Researcher: One phenylalanine sits on a helix at the centre of this target site, and much of the binder gathers around it. The target is a glutathione transferase from Ecdysozoa, possibly a single domain of it, and the binder is a minibinder of 75 residues.
Target sequence: MVNYKLTYFNVTGLAEPIRLLLHQSGIKFEDIRFDFEEWPKIKPTTPLGQVPVLEIDGKPFVQSKAIARFIARKNN
Starting binder sequence: SIREKFLKVVKRVLKKYGSKNYKDLLKLFEKNIAKALDALIIEEGSDVLYEIFSRLKEEFGISTKEFMDFLDKLQ

Co-folded model of the target and the binder:
Amino acid sequence: MVNYKLTYFNVTGLAEPIRLLLHQSGIKFEDIRFDFEEWPKIKPTTPLGQVPVLEIDGKPFVQSKAIARFIARKNN
Amino acid sequence: SIREKFLKVVKRVLKKYGSKNYKDLLKLFEKNIAKALDALIIEEGSDVLYEIFSRLKEEFGISTKEFMDFLDKLQ
């Protein structure tokens, strides 16, 4: 079983494109959320000082474009 | 209004990032803010969303709750 974990801002609705792509692809994932005020504390814990961070079996992937391309390839 | 303040901040942020599609994104923001935000986040990354939040808070006193409520209404 492949374990997906997404770490991103606690937004709802349309400002969450990676979550939407994961849902549309039928990919189950652990949804880790934090508030905007928490970002300065969270930023140094991320691999490149960025979110979203998608972990696949513990291996982190960063940068929205790269993550979006990965998800798109799974849906081809 | 928060919408007007938001669009003002977005225009400045888009200029800062030097987006190749600045004019197209600005037009999209005027038509459909939610769709434009999704495109911007994918194109420029999450830092752009945090910068918009920070500028709204610093320049206009927009609270975290006000910003989150605004995003929720874009559905």
Which residue is that phenylalanine, and what meets it in the starting design?

Modeller: It is target Phe36. Binder Leu49, Tyr50 and Phe53 on helix 4 lie against it, as do Phe67 and Met68 on helix 5. Around it are target Phe9, Trp39 and Glu37, plus a loop containing target Val11 and Thr12. Helix 3 of the binder covers the neighbouring target surface near Leu14 and Pro17. All structures and binding effects here are computed, not measured, and they may be wrong.

Researcher: Take the starting design as the baseline. The variant is Gly45→Leu/Ser46→Met. Binder Gly45, in the loop before helix 4, only grazes target Ser64. Ser46, opening helix 4, rests on target Val51, and its side chain hydrogen-bonds that residue's backbone. What happens?

Modeller: Predicted binding is reduced, so the baseline stays. The model finds no trustworthy placement for either new side chain, so no new contacts can be read. Both replacements are larger than the originals, and crowding is a possible reason.

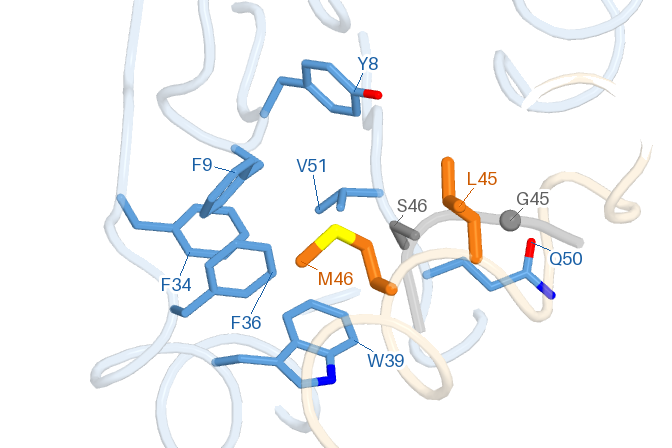
Close-up of Ser46→Met and Gly45→Leu, with the old side chains gray, the new ones orange and target residues, including Phe9, Trp39, Gln50 and Val51, blue. Throughout, dashed lines are the polar contacts of just the one model drawn; only those that persist from model to model count as bonds in the text.

Researcher: Next is Ser46→Lys/Leu71→Ala. Ser46 has the same Val51 contacts as before, and binder Leu71 on helix 5 lightly touches target Val11 and Ala15. Does the complex tolerate this pair?

Modeller: No, the pair is predicted to destabilize the complex strongly, and the baseline is kept. Again the pose is too uncertain to give new contacts. Lysine is much bulkier than serine, and alanine offers less greasy surface than leucine; either could contribute, but the pair can't be separated.

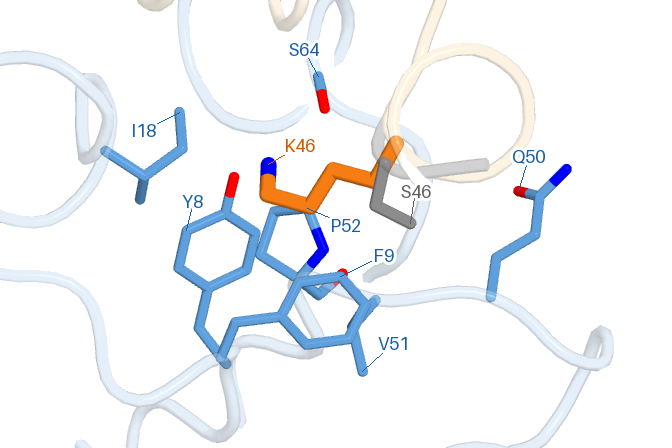
Close-up of Ser46→Lys, the variant laid onto the earlier design's pose, with target Phe9, Gln50, Val51 and Ser64 among the residues drawn.

Researcher: What about Ile42→Glu/Ser46→Gln? Binder Ile42, on helix 3, lies against target Pro17, and Ser46 still holds the backbone of target Val51.

Modeller: Predicted binding is reduced, and the baseline doesn't change. The model can't place either new side chain reliably. Glutamine is another polar residue at 46, but a larger one, so size may be what methionine, lysine and glutamine have in common there. Each came with a second mutation, which leaves that open.

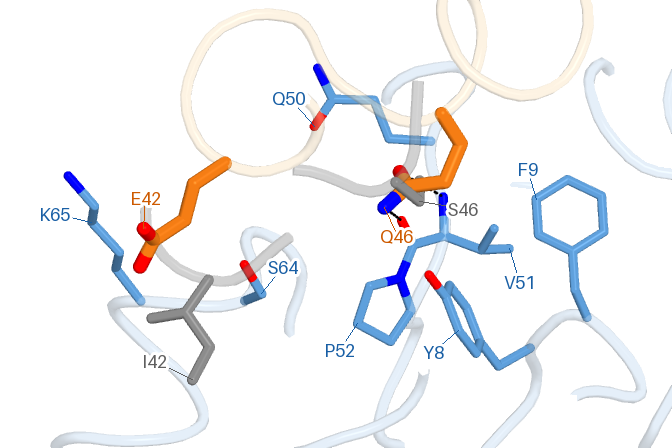
Close-up of Ser46→Gln and Ile42→Glu, with target Gln50, Val51, Pro52 and Lys65 among the residues drawn.

Researcher: Now Glu43→Tyr/Leu49→Tyr. Binder Glu43 on helix 3 forms a salt bridge with target Lys65, while Leu49 on helix 4 covers target Phe9 and Phe36.

Modeller: Predicted binding is essentially unchanged, so the baseline stays in place. The binder shifts. Tyr49 still covers target Phe9 and Phe36, but Tyr43 holds no lasting contact. Binder Ile41 trades target Ala15 and Pro17 for Leu14, which Ala34 gives up; Ser46 reaches target Trp39 and Asp47 reaches target Lys43. Tyrosine's aromatic ring probably suits the two phenylalanines about as well as leucine does.

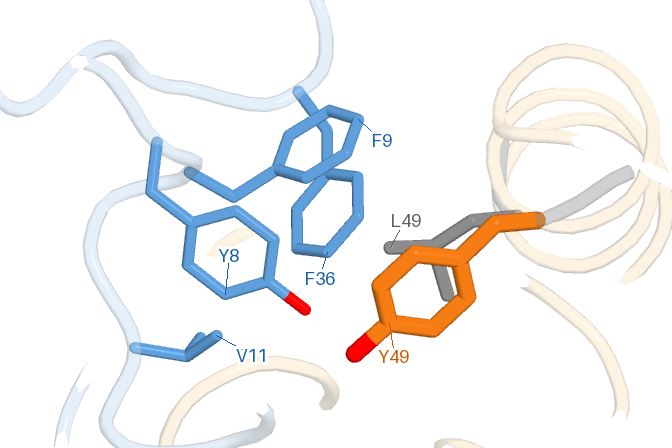
Close-up of Leu49→Tyr, the old binder laid onto the new pose, with target Tyr8, Phe9, Val11 and Phe36 drawn.

Researcher: The following variant is Met68→Ser/Asp72→Asn, both on helix 5. Met68 lies against target Val11 and Phe36, and Asp72 hydrogen-bonds the side chain of target Thr12.

Modeller: Predicted binding is greatly improved, and this variant becomes the baseline. Ser68 merely brushes target Asn10, Val11 and Phe36. Asn72 rests on target Val11 and hydrogen-bonds both the side chain and the backbone of Thr12. Elsewhere, binder Ile41 and Ile42 now meet target Leu14, and Ser46 meets Trp39; Ala34 loses Leu14, and Ile41 loses Ala15 and Pro17. The uncharged, polar amide of asparagine seems well suited to Thr12, but the two mutations' shares are unknown.

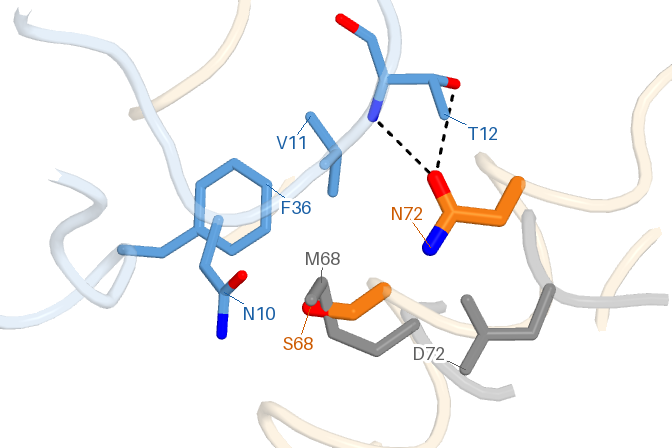
Close-up of Met68→Ser and Asp72→Asn, with target Asn10, Val11, Thr12 and Phe36 drawn.

Researcher: On that new baseline, consider Ile42→Tyr/Phe67→Tyr. Ile42 now touches target Leu14, and Phe67 on helix 5 lies against target Phe36.

Modeller: The pair is predicted to destabilize the complex, so it isn't carried forward. Tyr67 stays on target Phe36, but Tyr42 turns to target Lys65. Binder Asp38 and Ile41 also lose Leu14, and Ser46 swaps target Trp39 for Val51. The thinner greasy packing around Leu14 is a plausible cost.

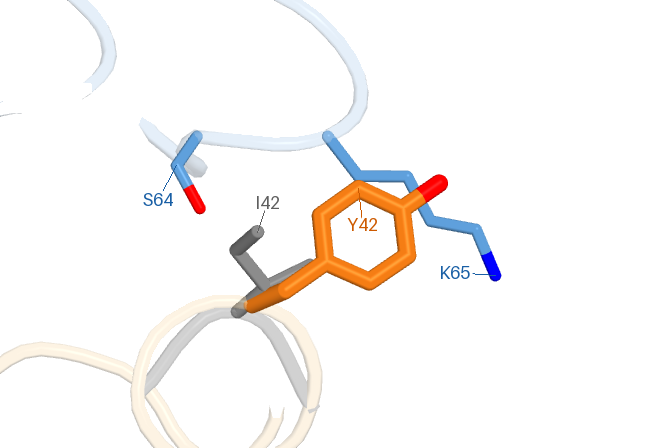
Close-up of Ile42→Tyr, the old binder laid onto the new pose, with target Ser64 and Lys65 drawn.

Researcher: And Tyr50→Met/Phe67→Leu? Binder Tyr50, on helix 4, touches target Phe36, Trp39 and Pro40; Phe67 touches Phe36.

Modeller: Predicted binding is strongly reduced, and the baseline holds. The model has no reliable pose to interpret. Both mutations remove an aromatic ring next to target Phe36, which may hurt, though nothing here says which one matters more.

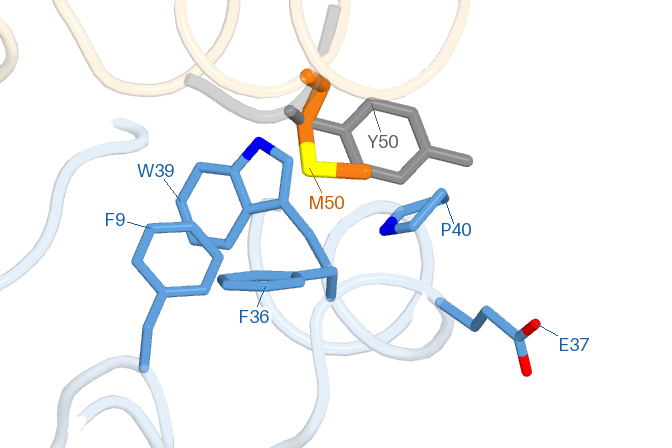
Close-up of Tyr50→Met, with target Phe9, Phe36, Glu37, Trp39 and Pro40 drawn.

Researcher: Try the polar contacts with Asp47→Ser/Asn72→Leu. Asp47 on helix 4 hydrogen-bonds target Trp39 and forms a salt bridge with target Lys43. Asn72 has its target Val11 contact and both Thr12 hydrogen bonds.

Modeller: Predicted binding is reduced, and the baseline remains. Ser47 keeps the hydrogen bond to target Trp39 but loses Lys43. Leu72 keeps Val11 but loses Thr12. New contacts from Asp38 to target Gly13 and from Ser46 to target Gln50 don't appear to compensate. Serine has no charge to pair with lysine, and leucine can't hydrogen-bond through its side chain, so both losses are likely factors.

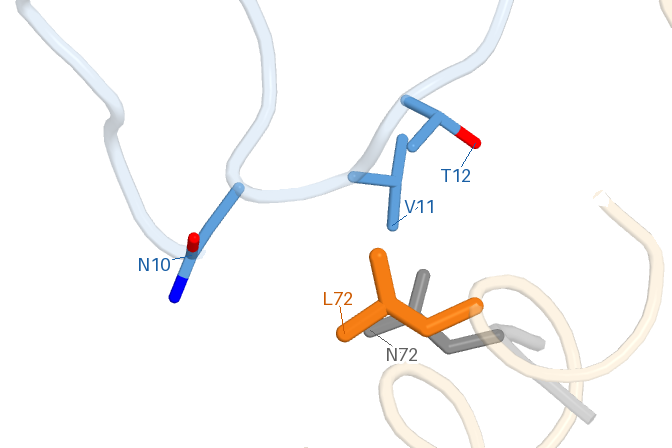
Close-up of Asn72→Leu, with target Asn10, Val11 and Thr12 drawn.

Researcher: Does an aromatic replacement at 50 behave differently? The variant is Tyr50→Trp/Phe67→Leu, with Tyr50 on target Phe36, Trp39 and Pro40, and Phe67 on Phe36.

Modeller: It is also predicted to destabilize the complex, though less severely than the methionine version, and the baseline is kept. Trp50 touches the same three target residues and its side chain hydrogen-bonds the backbone of Phe36. Leu67 has no lasting contact, and the binder shifts so that Asp38, Ile41 and Ile42 all leave target Leu14. Tryptophan's extra bulk may contribute to that shift, so an aromatic ring at 50 may not be enough by itself.

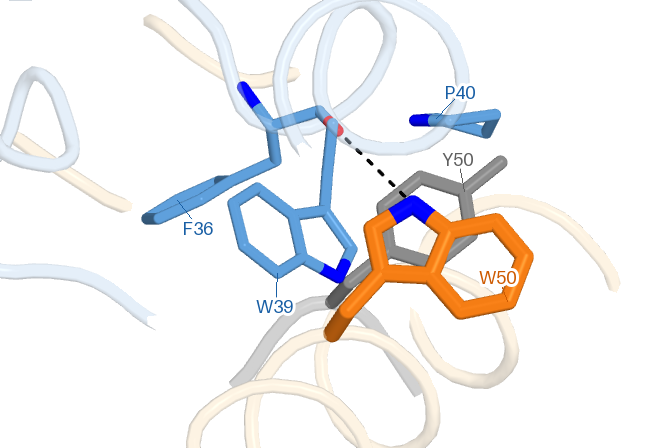
Close-up of Tyr50→Trp, the old binder laid onto the new pose, with target Phe36, Trp39 and Pro40 drawn.

Researcher: Then Asp47→Leu/Phe67→Ile. The old residues are the Asp47 that holds target Trp39 and Lys43, and the Phe67 that lies on target Phe36.

Modeller: Predicted binding is strongly reduced, leaving the baseline as it was. No new contacts can be read with confidence. Leucine can't form a salt bridge with target Lys43, which probably contributes, but the change at 67 came along with it.

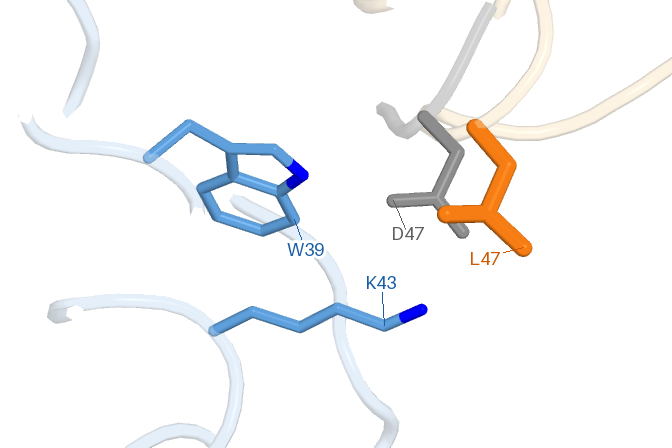
Close-up of Asp47→Leu, the variant laid onto the earlier design's pose, with target Trp39 and Lys43 drawn.

Researcher: What does Gly45→Ala/Phe53→Leu do? Gly45 now grazes target Gln50, and Phe53 on helix 4 rests on target Phe36 and Glu37.

Modeller: Predicted binding is reduced, and the baseline is retained. Ala45 holds no lasting contact, while Leu53 touches target Val11 and Phe36 but not Glu37. The binder shifts: Leu37 gains target Leu14, Lys57 gains Phe36 and Thr64 gains Val11, while Asp38 and Ile42 lose Leu14 and Leu49 loses Phe36. Leucine lacks the aromatic ring of phenylalanine, a possible disadvantage beside target Phe36.

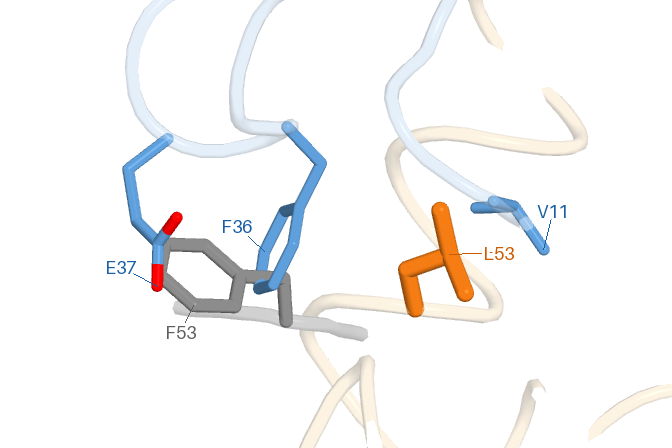
Close-up of Phe53→Leu, with target Val11, Phe36 and Glu37 drawn.

Researcher: Position 53 comes up again in Phe53→Tyr/Thr64→Ser. Phe53 has the contacts just described. Thr64, on helix 5, touches target Asp35 and Glu37 and hydrogen-bonds Glu37.

Modeller: Predicted binding is improved, and this variant is the new baseline. Tyr53 keeps target Phe36 and Glu37 and adds a hydrogen bond to Glu37; Ser64 hydrogen-bonds target Asp35 instead. Asp38 gains target Gly13, and Ser46 hydrogen-bonds Gln50 through both backbone and side chain. Asn72 loses the Thr12 side chain but keeps its backbone. Tyrosine retains the ring and adds a hydroxyl, which likely suits a spot between a phenylalanine and an acid, although Ser64 may share the credit.

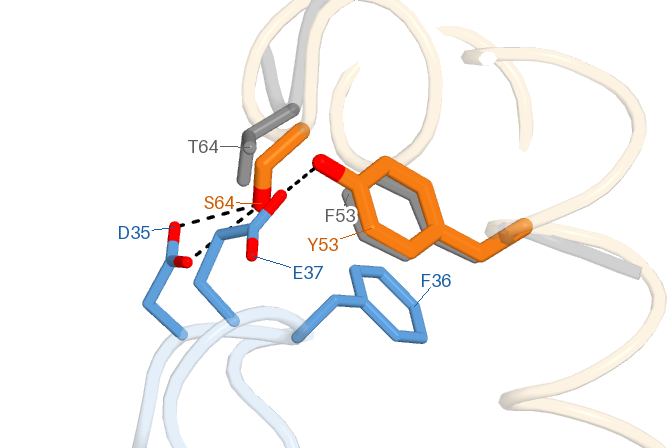
Close-up of Thr64→Ser and Phe53→Tyr, with target Asp35, Phe36 and Glu37 drawn.

Researcher: From there, take Leu37→Tyr/Gln75→Asn. Neither binder residue, Leu37 on helix 3 or Gln75 near the chain's end, has a lasting target contact.

Modeller: Predicted binding is unchanged, near enough, and the baseline isn't replaced. Tyr37 grazes target Val11 and Gly13; Asn75 still finds nothing lasting. Ile41 gains target Gly13, Lys57 gains Glu37, and Ser64's side chain hydrogen-bonds the backbone of Phe36. Against that, Asp38 loses Gly13 and Leu14, and Ile42 loses Leu14. The gains and losses may simply offset each other.

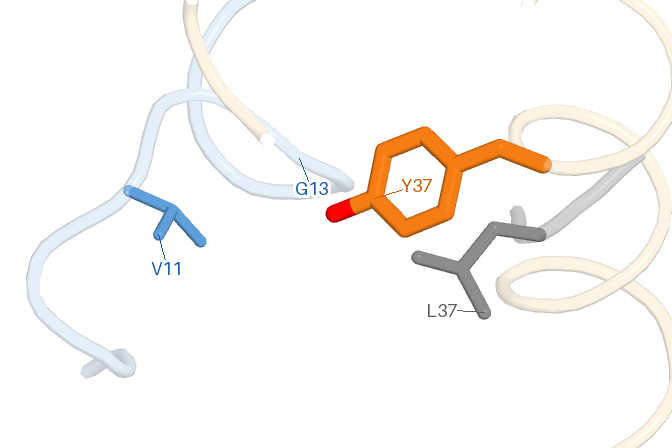
Close-up of Leu37→Tyr, with target Val11 and Gly13 drawn.

Researcher: How does Gly45→Ser/Ser64→Ala fare? Gly45 grazes target Gln50, and Ser64 hydrogen-bonds target Asp35.

Modeller: Predicted binding is reduced, and the baseline stands. Ser45 grazes Gln50 just as glycine did. Ala64 only brushes target Phe36 and Glu37. Binder Asp38, Ile41 and Ile42 move onto target Pro17, with Asp38 leaving Gly13 and Leu14 and Ile41 leaving Leu14. Alanine's side chain can't hydrogen-bond, so losing target Asp35 is a likely part of the cost.

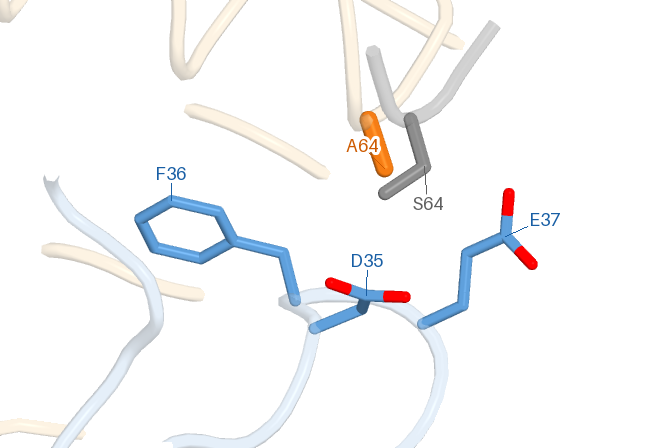
Close-up of Ser64→Ala, with target Asp35, Phe36 and Glu37 drawn.

Researcher: Now Asp47→Pro/Asn72→Asp. Asp47 holds target Trp39 and Lys43; Asn72 touches target Val11 and hydrogen-bonds the backbone of Thr12.

Modeller: This pair is predicted to destabilize the complex strongly, so the baseline is unchanged. Pro47 touches target Trp39 and Gln50 but loses the Lys43 salt bridge, which an uncharged side chain can't make. Asp72 touches Val11 and Thr12 and hydrogen-bonds both the side chain and backbone of Thr12, so its contacts don't explain the drop. Leu71 gains target Phe36, while Asp38 loses Gly13 and Leu14 and Ile41 loses Leu14.

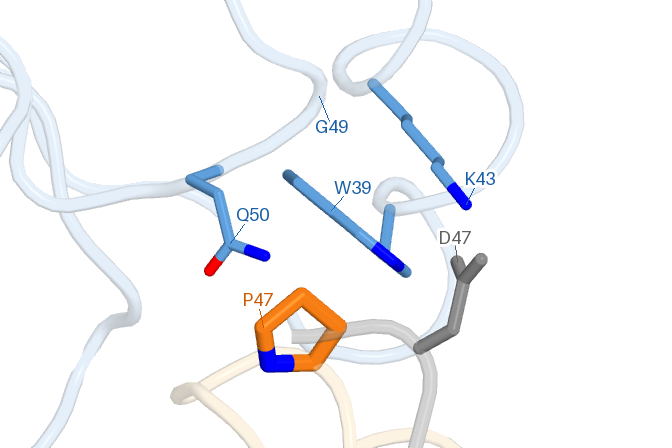
Close-up of Asp47→Pro, with target Trp39, Lys43, Gly49 and Gln50 drawn.

Researcher: And if the charge at 47 stays, as in Asp47→Glu/Phe67→Ala? Asp47 has the same Trp39 and Lys43 contacts, and Phe67 lies on target Phe36.

Modeller: Predicted binding is about the same, and the baseline is kept. Glu47 preserves both the hydrogen bond to target Trp39 and the salt bridge with Lys43. Ala67 still touches target Phe36, and Leu71 joins it there. Keeping the negative charge probably helps the pair hold its level.

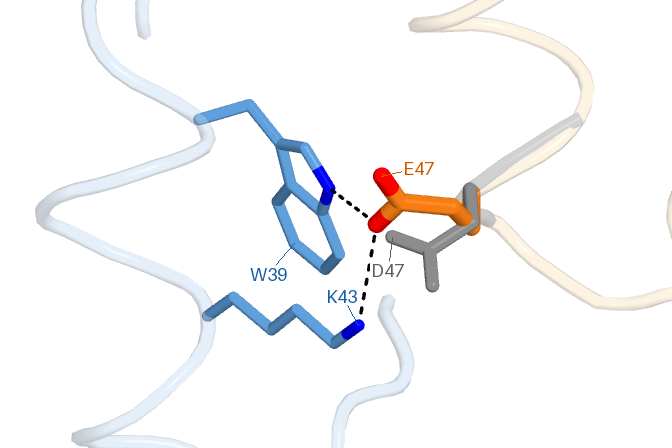
Close-up of Asp47→Glu, with target Trp39 and Lys43 drawn.

Researcher: Helix 3 next, with Ile42→Lys/Glu43→Lys. Ile42 touches target Leu14, and in this baseline Glu43 has no lasting target contact.

Modeller: Predicted binding is reduced, and the baseline stays. Lys42 only grazes target Ser64, and Lys43 finds no lasting partner. Lys57 gains target Glu37 and Leu71 gains Phe36, but Asp38 loses Gly13, Ser46 loses Trp39 and Ser64 loses its hydrogen bond to Asp35. Lys43 may also be poorly placed near target Lys65, since like charges repel.

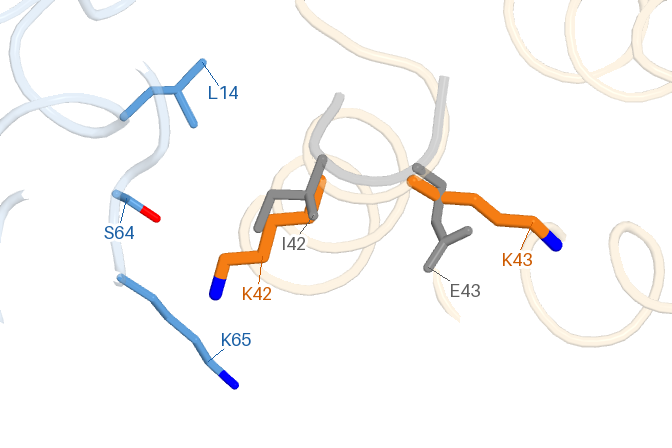
Close-up of Ile42→Lys and Glu43→Lys, with target Leu14, Ser64 and Lys65 drawn.

Researcher: What about Leu37→Tyr/Ile42→Arg? Leu37 has no lasting target contact, and Ile42 touches target Leu14.

Modeller: Predicted binding is improved, and this variant becomes the baseline. Tyr37 grazes target Val11 and Gly13, while Arg42 only grazes Leu14. Ile41 gains target Gly13, Ser64's side chain hydrogen-bonds the backbone of Phe36, and Leu71 gains Phe36; Asp38 loses Gly13 and Leu14. Tyr37 brought no gain alongside Gln75→Asn, so Arg42 may be contributing, but its light contact doesn't show how.

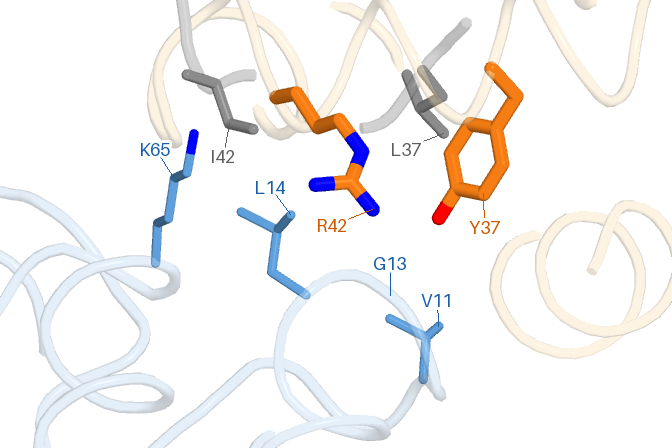
Close-up of Ile42→Arg and Leu37→Tyr, with target Val11, Gly13, Leu14 and Lys65 drawn.

Researcher: Which design is the overall best, then?

Modeller: It is that last baseline, carrying Leu37→Tyr, Ile42→Arg, Phe53→Tyr, Thr64→Ser, Met68→Ser and Asp72→Asn. Its predicted binding is greatly improved over the starting design, and its modelled interface is confident.
Best design sequence: SIREKFLKVVKRVLKKYGSKNYKDLLKLFEKNIAKAYDALIREEGSDVLYEIYSRLKEEFGISSKEFSDFLNKLQ

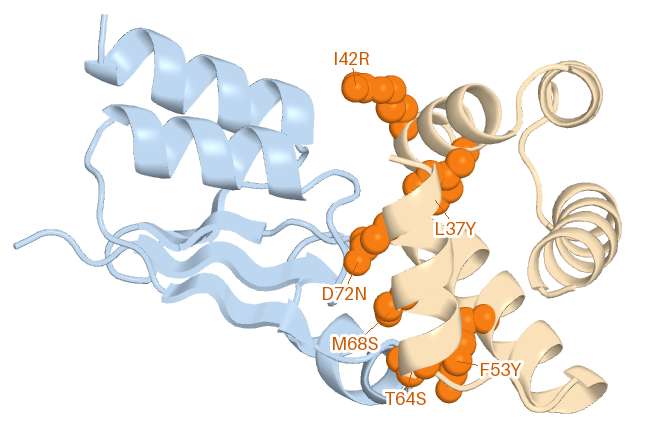
The whole final complex, target pale blue and binder pale orange, with the side chains that differ from the start as orange spheres.

Researcher: What does this target want from a binder?

Modeller: The predictions favor aromatic and greasy side chains around target Phe36, ringed by well-matched polar ones. On helix 4, Leu49 covers target Phe9 and Phe36, and tyrosine seems tolerated there. Tyr50 sits on Phe36, Trp39 and Pro40; methionine and tryptophan both fare worse, though each came with Phe67→Leu. At 53, tyrosine looks best, serving both Phe36 and Glu37.

Researcher: And the polar positions?

Modeller: An acid at 47 is favored, to pair with target Lys43: glutamate holds level, while serine, leucine and proline all lose ground in pairs. A small serine at 46 fits near target Val51 and Gln50. Serine at 64 and asparagine at 72 appear in the improved designs, serving the Phe36 backbone and Thr12. Lys57 also pairs with target Glu37, and Gln75 hydrogen-bonds Thr12 and the Gly13 backbone, though Lys57 was never varied.

Researcher: What should a designer avoid?

Modeller: The predictions speak against larger side chains at 46, any of the replacements tried for Gly45, and losing the negative charge at 47. They also disfavor a side chain at 64 or 72 that can't hydrogen-bond. Position 42 is less clear: arginine appears in an improved pair, while glutamate, tyrosine and lysine appear in weaker ones. Position 67 is uncertain too, since alanine was tolerated beside Asp47→Glu. Nearly all these lessons come from paired mutations, so single changes would be the cleanest way to test them.